Q: The target is a putative Se/S carrier protein-like domain-containing protein from Clostridiaceae.

Target sequence: MKNEEFYVIAFESTHHAIQTEKDLRTRFKIETIPTPREISASCGLSIKFSKDLFTDVTDLLKKDEKKYNVFRVEWVGGQRQITKVT

Starting nanobody, numbered sequentially along the chain: QVQLQESGGGLVQAGGSLRLSCAASGSTDNIFLMGWYRQAPGKQRELVAHSFSPGSTYYADSVKGRFTISRDNAKNTVYLQMNSLKPEDTAVYYCNALQERNEWSLNEYWGQGTQVTVSS

Co-folded model of the target and the binder:
């Protein structure tokens, strides 16, 4: 089974990344990952989640918004594309 | 695989100081975060401090100004200098490390913990 499209939340603060992971994992299936190198962020810790959760996760993030960015990871023509969506 | 070994815990009077050490051994390449958590009896584990490579640190509000984290990357060792200790700092202190496994995953490691007891 293949998951070609997913989303990544990147942070500028490790504290914010850890707090956000704690909040999200009580409600959603999420994974902590190293920040993809295509993403310019000062925190090397990011959160990966499936595309099916996009609306629910982003709605929760808006309530507690601090400095974060959401990116879409997809493959177009066999090439990895990472696009900022916030 | 990475093994984390804490040392430096013990019994100390309130107002005193302790210095914790945590050495990482094994396949330690790409460890990008080392830090300390603590857990008092009957409470949830809480983050105390962490050192993020390159050069960022974080402290819980309850320890700011009293605790200092430092890291020796050549030795893969993290230290926690604990000053002005209070009875509420009594807990088992756990070392934690995050290592990049591949671009979409990481490994997390924990030490076995070291007891810090602060008497009034």
């Amino acid at each position: 089974m293949k998951n070609e499209e997913f989303y990544v939340i990147a942070f500028e603060s490790t504290h914010h990344a850890i707090q956000t992971e704690k909040d999200l994992r009580t409600r959603f299936k999420i994974e902590t990952i190293p920040t993809p190198r295509e993403i310019s962020a000062s925190c090397g810790l990011s959160i990966k989640f499936s595309k099916d959760l996009f609306t629910d996760v982003t709605d929760l993030l808006k309530k507690d918004e601090k400095k974060y960015n959401v990116f879409r990871v997809e493959w177009v023509g066999g090439q990895r594309q990472i696009t900022k969506v916030t | 695989q990475v093994q984390l070994q804490e040392s430096g815990g013990g019994l100390v009077q309130a107002g005193g100081s302790l210095r914790l050490s945590c050495a990482a051994s094994g396949s330690t390449d790409n460890i990008f975060l080392m830090g300390w958590y603590r857990q008092a009896p009957g409470k949830q584990r809480e983050l105390v401090a962490h050192s993020f490579s390159p050069g960022s640190t974080y402290y819980a509000d309850s320890v700011k100004g009293r605790f200092t984290i430092s890291r020796d990357n050549a030795k893969n060792t993290v230290y926690l200098q604990m000053n002005s200790l209070k009875p509420e700092d009594t807990a088992v202190y756990y070392c934690n490390a995050l290592q990049e496994r591949n671009e979409w995953s990481l490994n997390e490691y924990w030490g076995q913990g070291t007891q810090v007891t602060v008497s009034s």

A: Every structure and effect here comes from computer prediction, with nothing measured in a lab.

Q: What does S105E do in the binder's CDR3?

A: Computed binding goes down, so the starting design remains the baseline. S105 only grazes target I33 and P34, and with glutamate the complex cannot be modelled reliably. A longer, charged side chain may sit poorly beside those nonpolar residues.

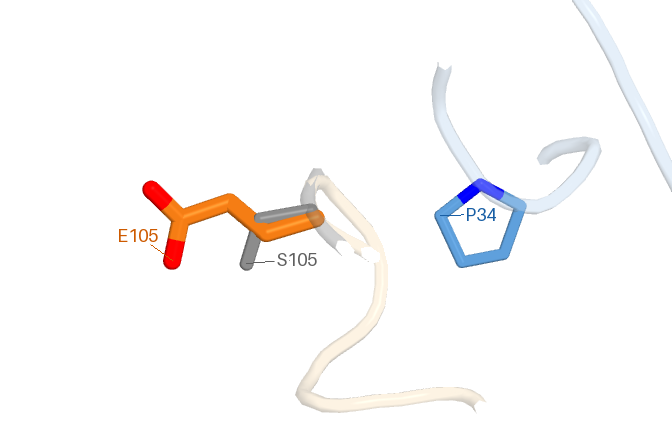
S105E near target P34, with the old side chain gray, the new one orange and the target blue. In every panel, a dashed line is a polar contact in that particular model; the text counts only contacts that most of the models share.

Q: What about Y58D in CDR2?

A: It is predicted to bind more tightly and becomes the baseline. Tyrosine rests against target H15 and hydrogen-bonds to it. Aspartate instead touches target S13 and hydrogen-bonds to T14 and the backbone of T14 and H15, suggesting that a short polar group suits this helical spot. Elsewhere, binder L47 reaches target H15, binder H50 hydrogen-bonds to target T14, and binder E100 forms a salt bridge with target R37, while binder F52 leaves target G44.

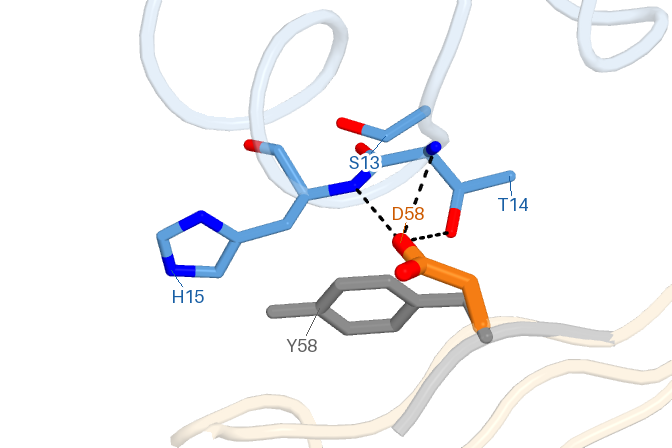
Y58D with target S13, T14 and H15, the old binder overlaid on the new pose.

Q: How does F32Y/E100Q, in CDR1 and CDR3, fare?

A: The predicted effect is positive, and both replacements join the baseline. F32 touches target P34; tyrosine adds G44 and L45, plus a hydrogen bond to the G44 backbone that its hydroxyl plausibly supplies. Q100 stays against target P34 but gives up the R37 salt bridge. Binder L33 and F52 gain target L45, and F52 regains G44, although some CDR2 contacts with target S13, T14 and C43 disappear. Neither replacement can be credited alone.

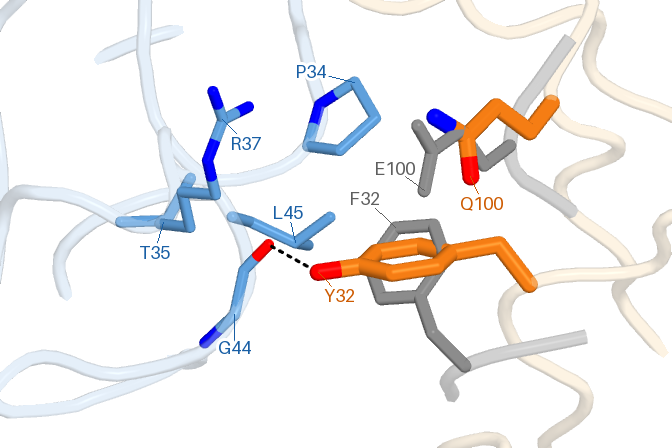
F32Y/E100Q with target P34, T35, R37, G44 and L45.

Q: And P54G/L98M, in CDR2 and CDR3?

A: This pair is expected to enhance affinity and is carried forward. Binder position 54 has no lasting target contact either way, and M98 lies against target L45 just as leucine does. The contacts leave the gain unexplained, though a more flexible loop or side chain might settle more comfortably.

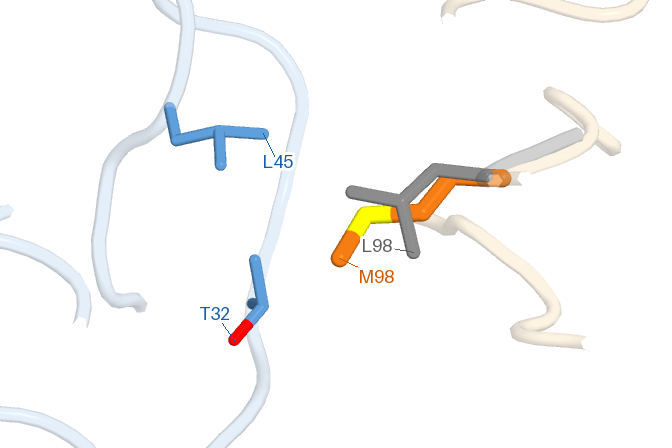
L98M beside target T32 and L45.

Q: What happens with D58N/E103G, also in CDR2 and CDR3?

A: Computed binding drops sharply, and the baseline stands. D58 hydrogen-bonds to target T14, and E103 forms a salt bridge with target R80. The variant has no dependable pose. Glycine cannot make that bridge, and asparagine alters the hydrogen bonding, so either could contribute.

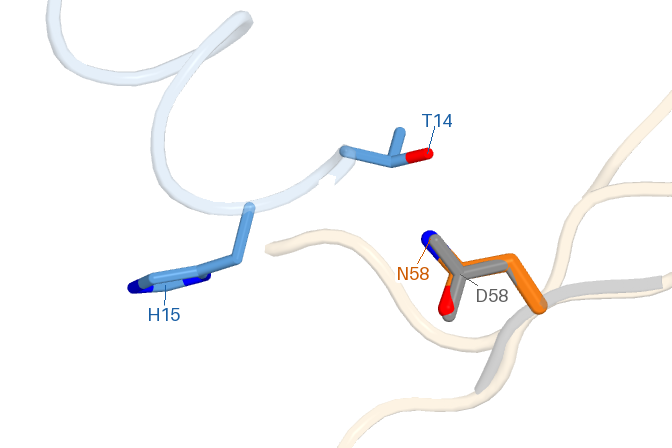
D58N near target T14 and H15, with the variant overlaid on the earlier pose.

Q: What does S56E/N107D do in those same loops?

A: Predicted binding is essentially unchanged, so the pair is not kept. Neither binder position holds a contact with the target before or after, which probably explains why the added negative charges matter little.

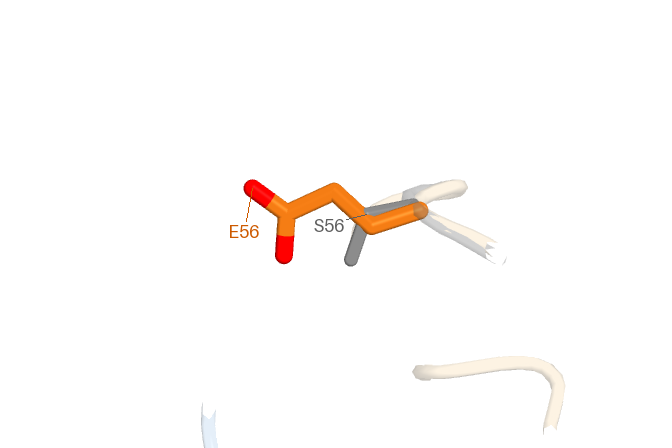
S56E, with no target residue close enough to draw.

Q: And S56E alone?

A: The predicted effect is neutral, and the baseline stays. Like serine, glutamate finds no stable partner on the target, so the previous trial is unlikely to be hiding two opposing effects.

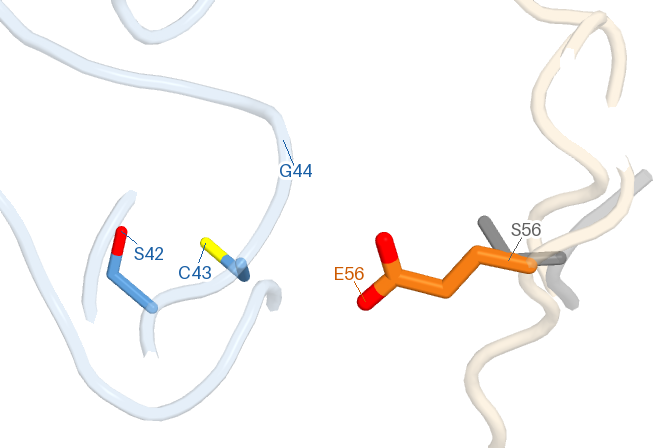
S56E with target S42, C43 and G44.

Q: What about E108T in CDR3?

A: Computed binding holds level, as does the baseline. Neither side chain engages the target consistently, so this charge appears dispensable.

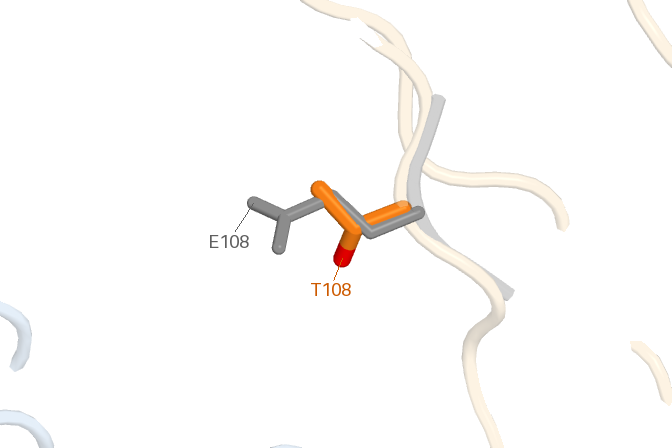
E108T, with no target residue within drawing range.

Q: How does Y32R/L33V in CDR1 turn out?

A: It is predicted to bind far more weakly and is set aside. Y32 lies against target P34 and G44 and hydrogen-bonds to the G44 backbone, whereas arginine merely brushes P34. V33 keeps leucine's contact with target L45, but binder framework residue Y37 loses target I18. Losing the aromatic ring is a plausible cause, though the smaller valine may share responsibility.

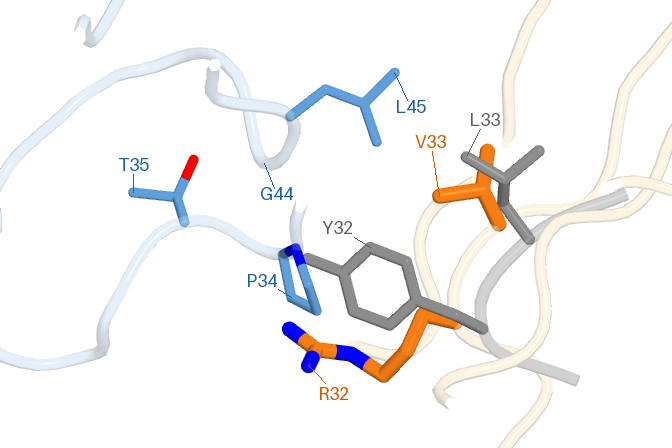
Y32R/L33V with target P34, T35, G44 and L45.

Q: What comes of D29S/S53I, in CDR1 and CDR2?

A: No real change in affinity is expected, and neither replacement is adopted. Both binder positions lack persistent target contacts before and after, so the new isoleucine apparently finds no target surface to cover.

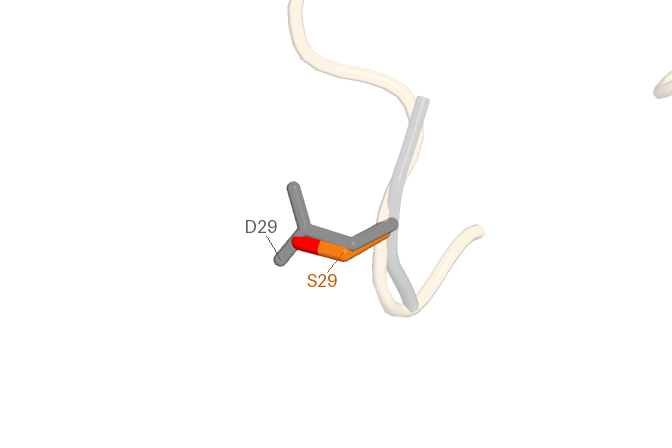
D29S, with no target residue near enough to show.

Q: What if the trial combines S56E/E108T?

A: The predicted effect is negligible, leaving the baseline in place. Both binder positions still have no regular target partner, matching their behavior as single replacements.

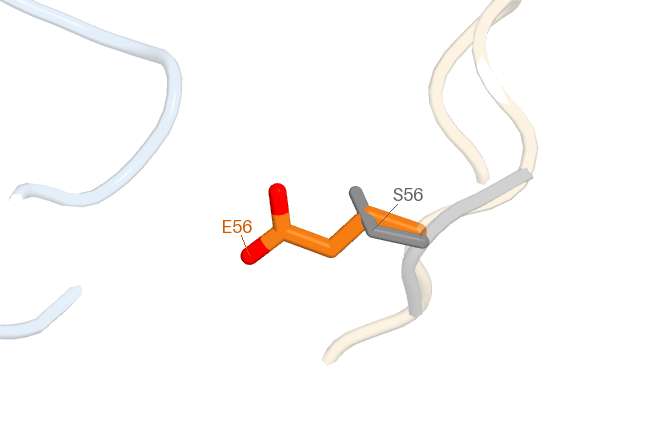
S56E, with no target residue close enough to appear.

Q: What does M98W/Q100W do in CDR3?

A: It is expected to reduce affinity greatly and is dropped. In the baseline, M98 meets target L45 and Q100 meets target P34. With both tryptophans, no credible binding arrangement emerges. Two bulky rings may be more than this patch can accommodate, although one alone might be the problem.

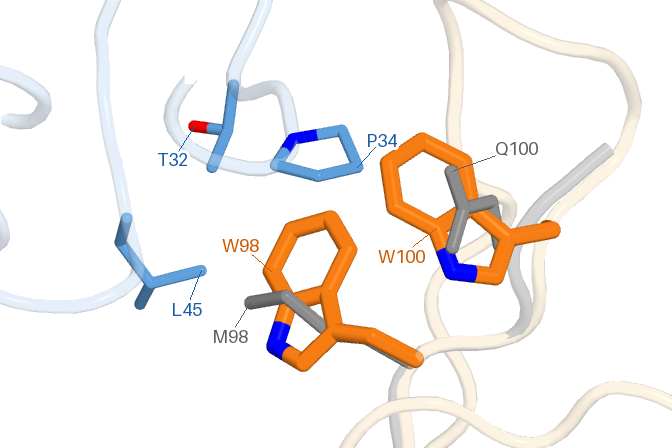
M98W/Q100W near target T32, P34 and L45, with the variant placed on the earlier pose.

Q: And S56Q/Q100L, in CDR2 and CDR3?

A: Computed binding stays about the same, so the baseline is retained. Q56 just skims target C43 and G44, where serine has no lasting contact. L100 rests on target P34 as glutamine does, suggesting that this contact needs no polar group.

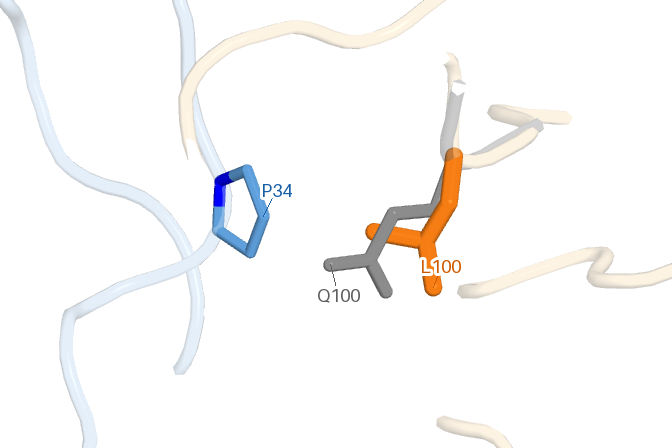
Q100L beside target P34.

Q: What is the effect of E103I/L106T in CDR3?

A: The predicted effect is strongly negative, and the pair is not kept. The binder adopts a different pose. Position 103 trades its salt bridge with target R80 for contact with target I18. L106 covers target T32, I33 and P34, while threonine touches E31 and hydrogen-bonds to T32. These new bonds apparently cannot make up for the lost charge pairing and nonpolar contact.

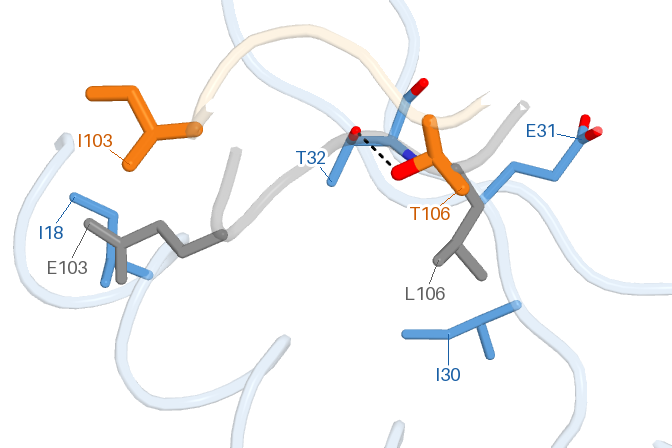
E103I/L106T with target I18, I30, E31 and T32, the old binder overlaid on the new pose.

Q: How about D29S/D58T, in CDR1 and CDR2?

A: Predicted affinity is about level, and the baseline holds. Binder position 29 still has no stable contact. T58 touches and hydrogen-bonds to target T14, though aspartate's backbone bond is gone and binder L47 loses its T14 contact. This suggests that position 58 can work without a negative charge.

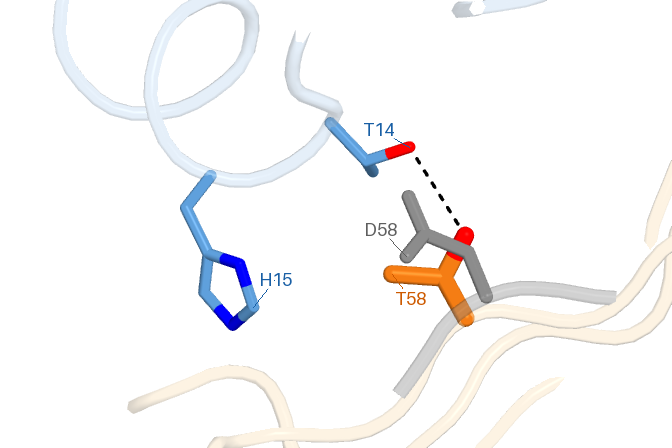
D58T beside target T14 and H15.

Q: What happens with Y32S/L106T, in CDR1 and CDR3?

A: Computed binding falls steeply, so the baseline is unchanged. Y32 and L106 both lean on target P34, with Y32 also reaching G44 and L106 covering target T32 and I33. The variant cannot be placed with confidence. Two small polar side chains probably leave too much of this surface uncovered.

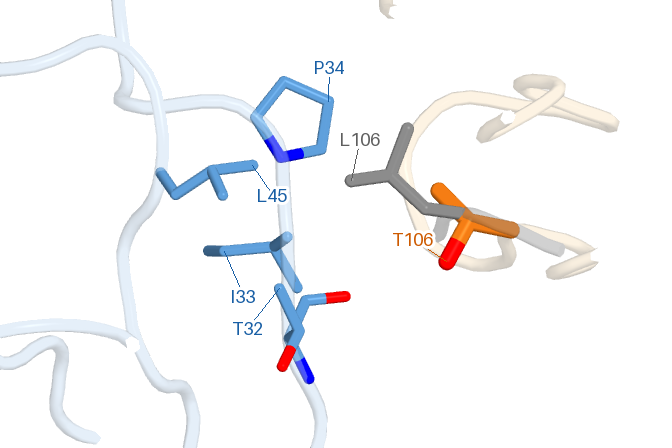
L106T near target T32, I33, P34 and L45, with the variant superimposed on the earlier pose.

Q: And E103W/W104V in CDR3?

A: A large loss of affinity is expected, and the pair is discarded. Baseline E103 pairs with target R80, while W104 nestles among target F6, I33, P36, V73 and R80. The variant yields no trustworthy pose. Valine is probably too small to fill that site, and tryptophan at 103 cannot make the salt bridge, but the two effects cannot be separated.

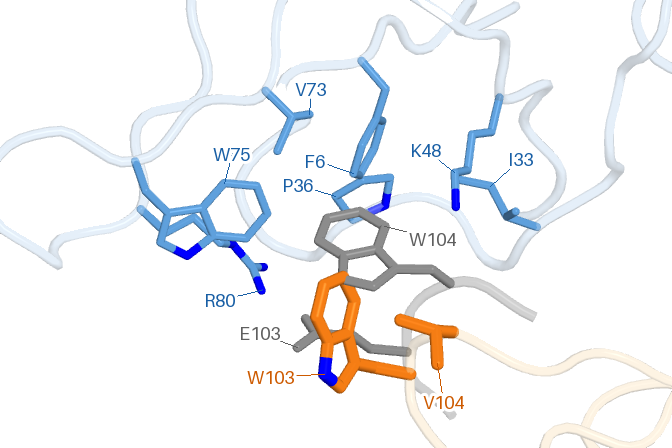
E103W/W104V near target F6, I33, P36, K48, V73, W75 and R80, with the variant laid over the earlier pose.

Q: What does D58R/E103S do, in CDR2 and CDR3?

A: The variant is predicted to bind much more weakly and does not replace the baseline. Its pose is too uncertain to assign contacts. Arginine may be too long for aspartate's place against target T14, and serine cannot reproduce the salt bridge to target R80.

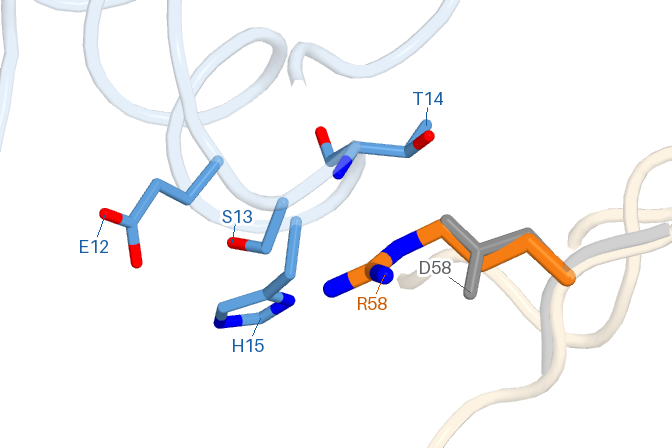
D58R near target E12, S13, T14 and H15, with the variant overlaid on the earlier pose.

Q: What about L33M/L106F, in CDR1 and CDR3?

A: Computed binding goes down substantially, and the baseline stays. M33 keeps the contact with target L45. F106 retains leucine's contacts with target T32, I33 and P34 and adds L45, but binder W104 loses target V73. The larger ring may nudge W104 out of place, although a role for methionine cannot be excluded.

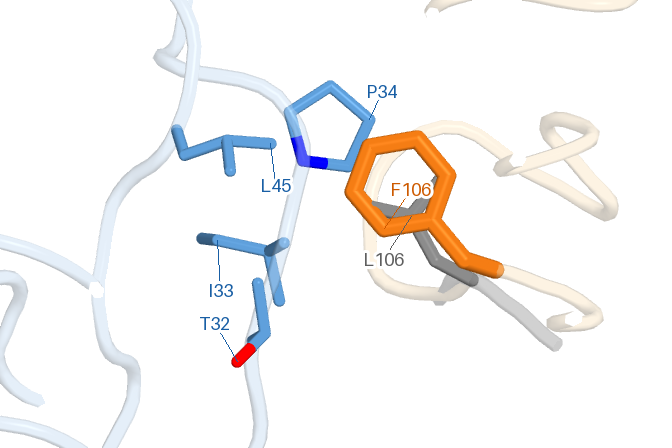
L106F with target T32, I33, P34 and L45.

Q: Which design comes out best overall?

A: The one carrying F32Y/P54G/Y58D/L98M/E100Q. It is predicted to bind far more tightly than the start, with moderate confidence in the modelled interface.

Its sequence: QVQLQESGGGLVQAGGSLRLSCAASGSTDNIYLMGWYRQAPGKQRELVAHSFSGGSTDYADSVKGRFTISRDNAKNTVYLQMNSLKPEDTAVYYCNAMQQRNEWSLNEYWGQGTQVTVSS

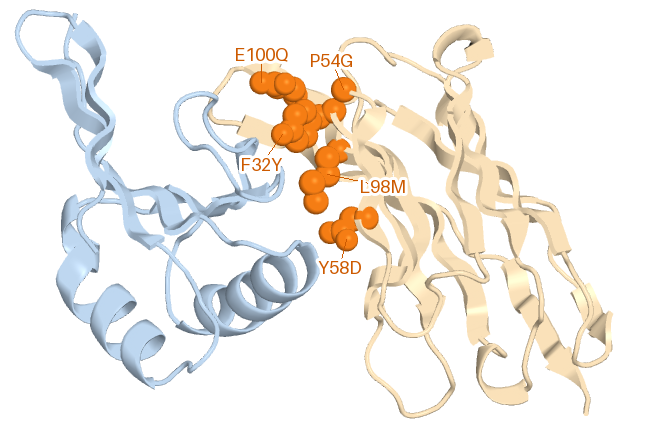
The whole final complex, with the target pale blue, the binder pale orange and the side chains that differ from the start as orange spheres.

Q: What does this target want from a binder?

A: The predictions favor nonpolar coverage around target I33, P34 and L45, flanked by a few polar anchors. In the binder, that means tryptophan at 104 reaching toward target F6 and V73, leucine at 106 across the target strand, and tyrosine at 32 bonding to the target G44 backbone. Binder L33, F52 and M98 cover target L45, while a medium-sized glutamine or leucine at 100 meets target P34.

At the target helix, they favor a short hydrogen-bonding side chain at binder 58, aspartate or threonine, with framework Y37 and L47 against target I18. Binder E103 is worth keeping for target R80, since every variant lacking it has far lower computed binding, though each carries another replacement too.

The predictions disfavor glutamate at binder 105. From paired replacements only, they also caution against shrinking 104, resizing 106, losing the ring at 32, or putting tryptophan at both 98 and 100. The replacements tried at binder 29, 53, 56, 107 and 108 bring no predicted gain.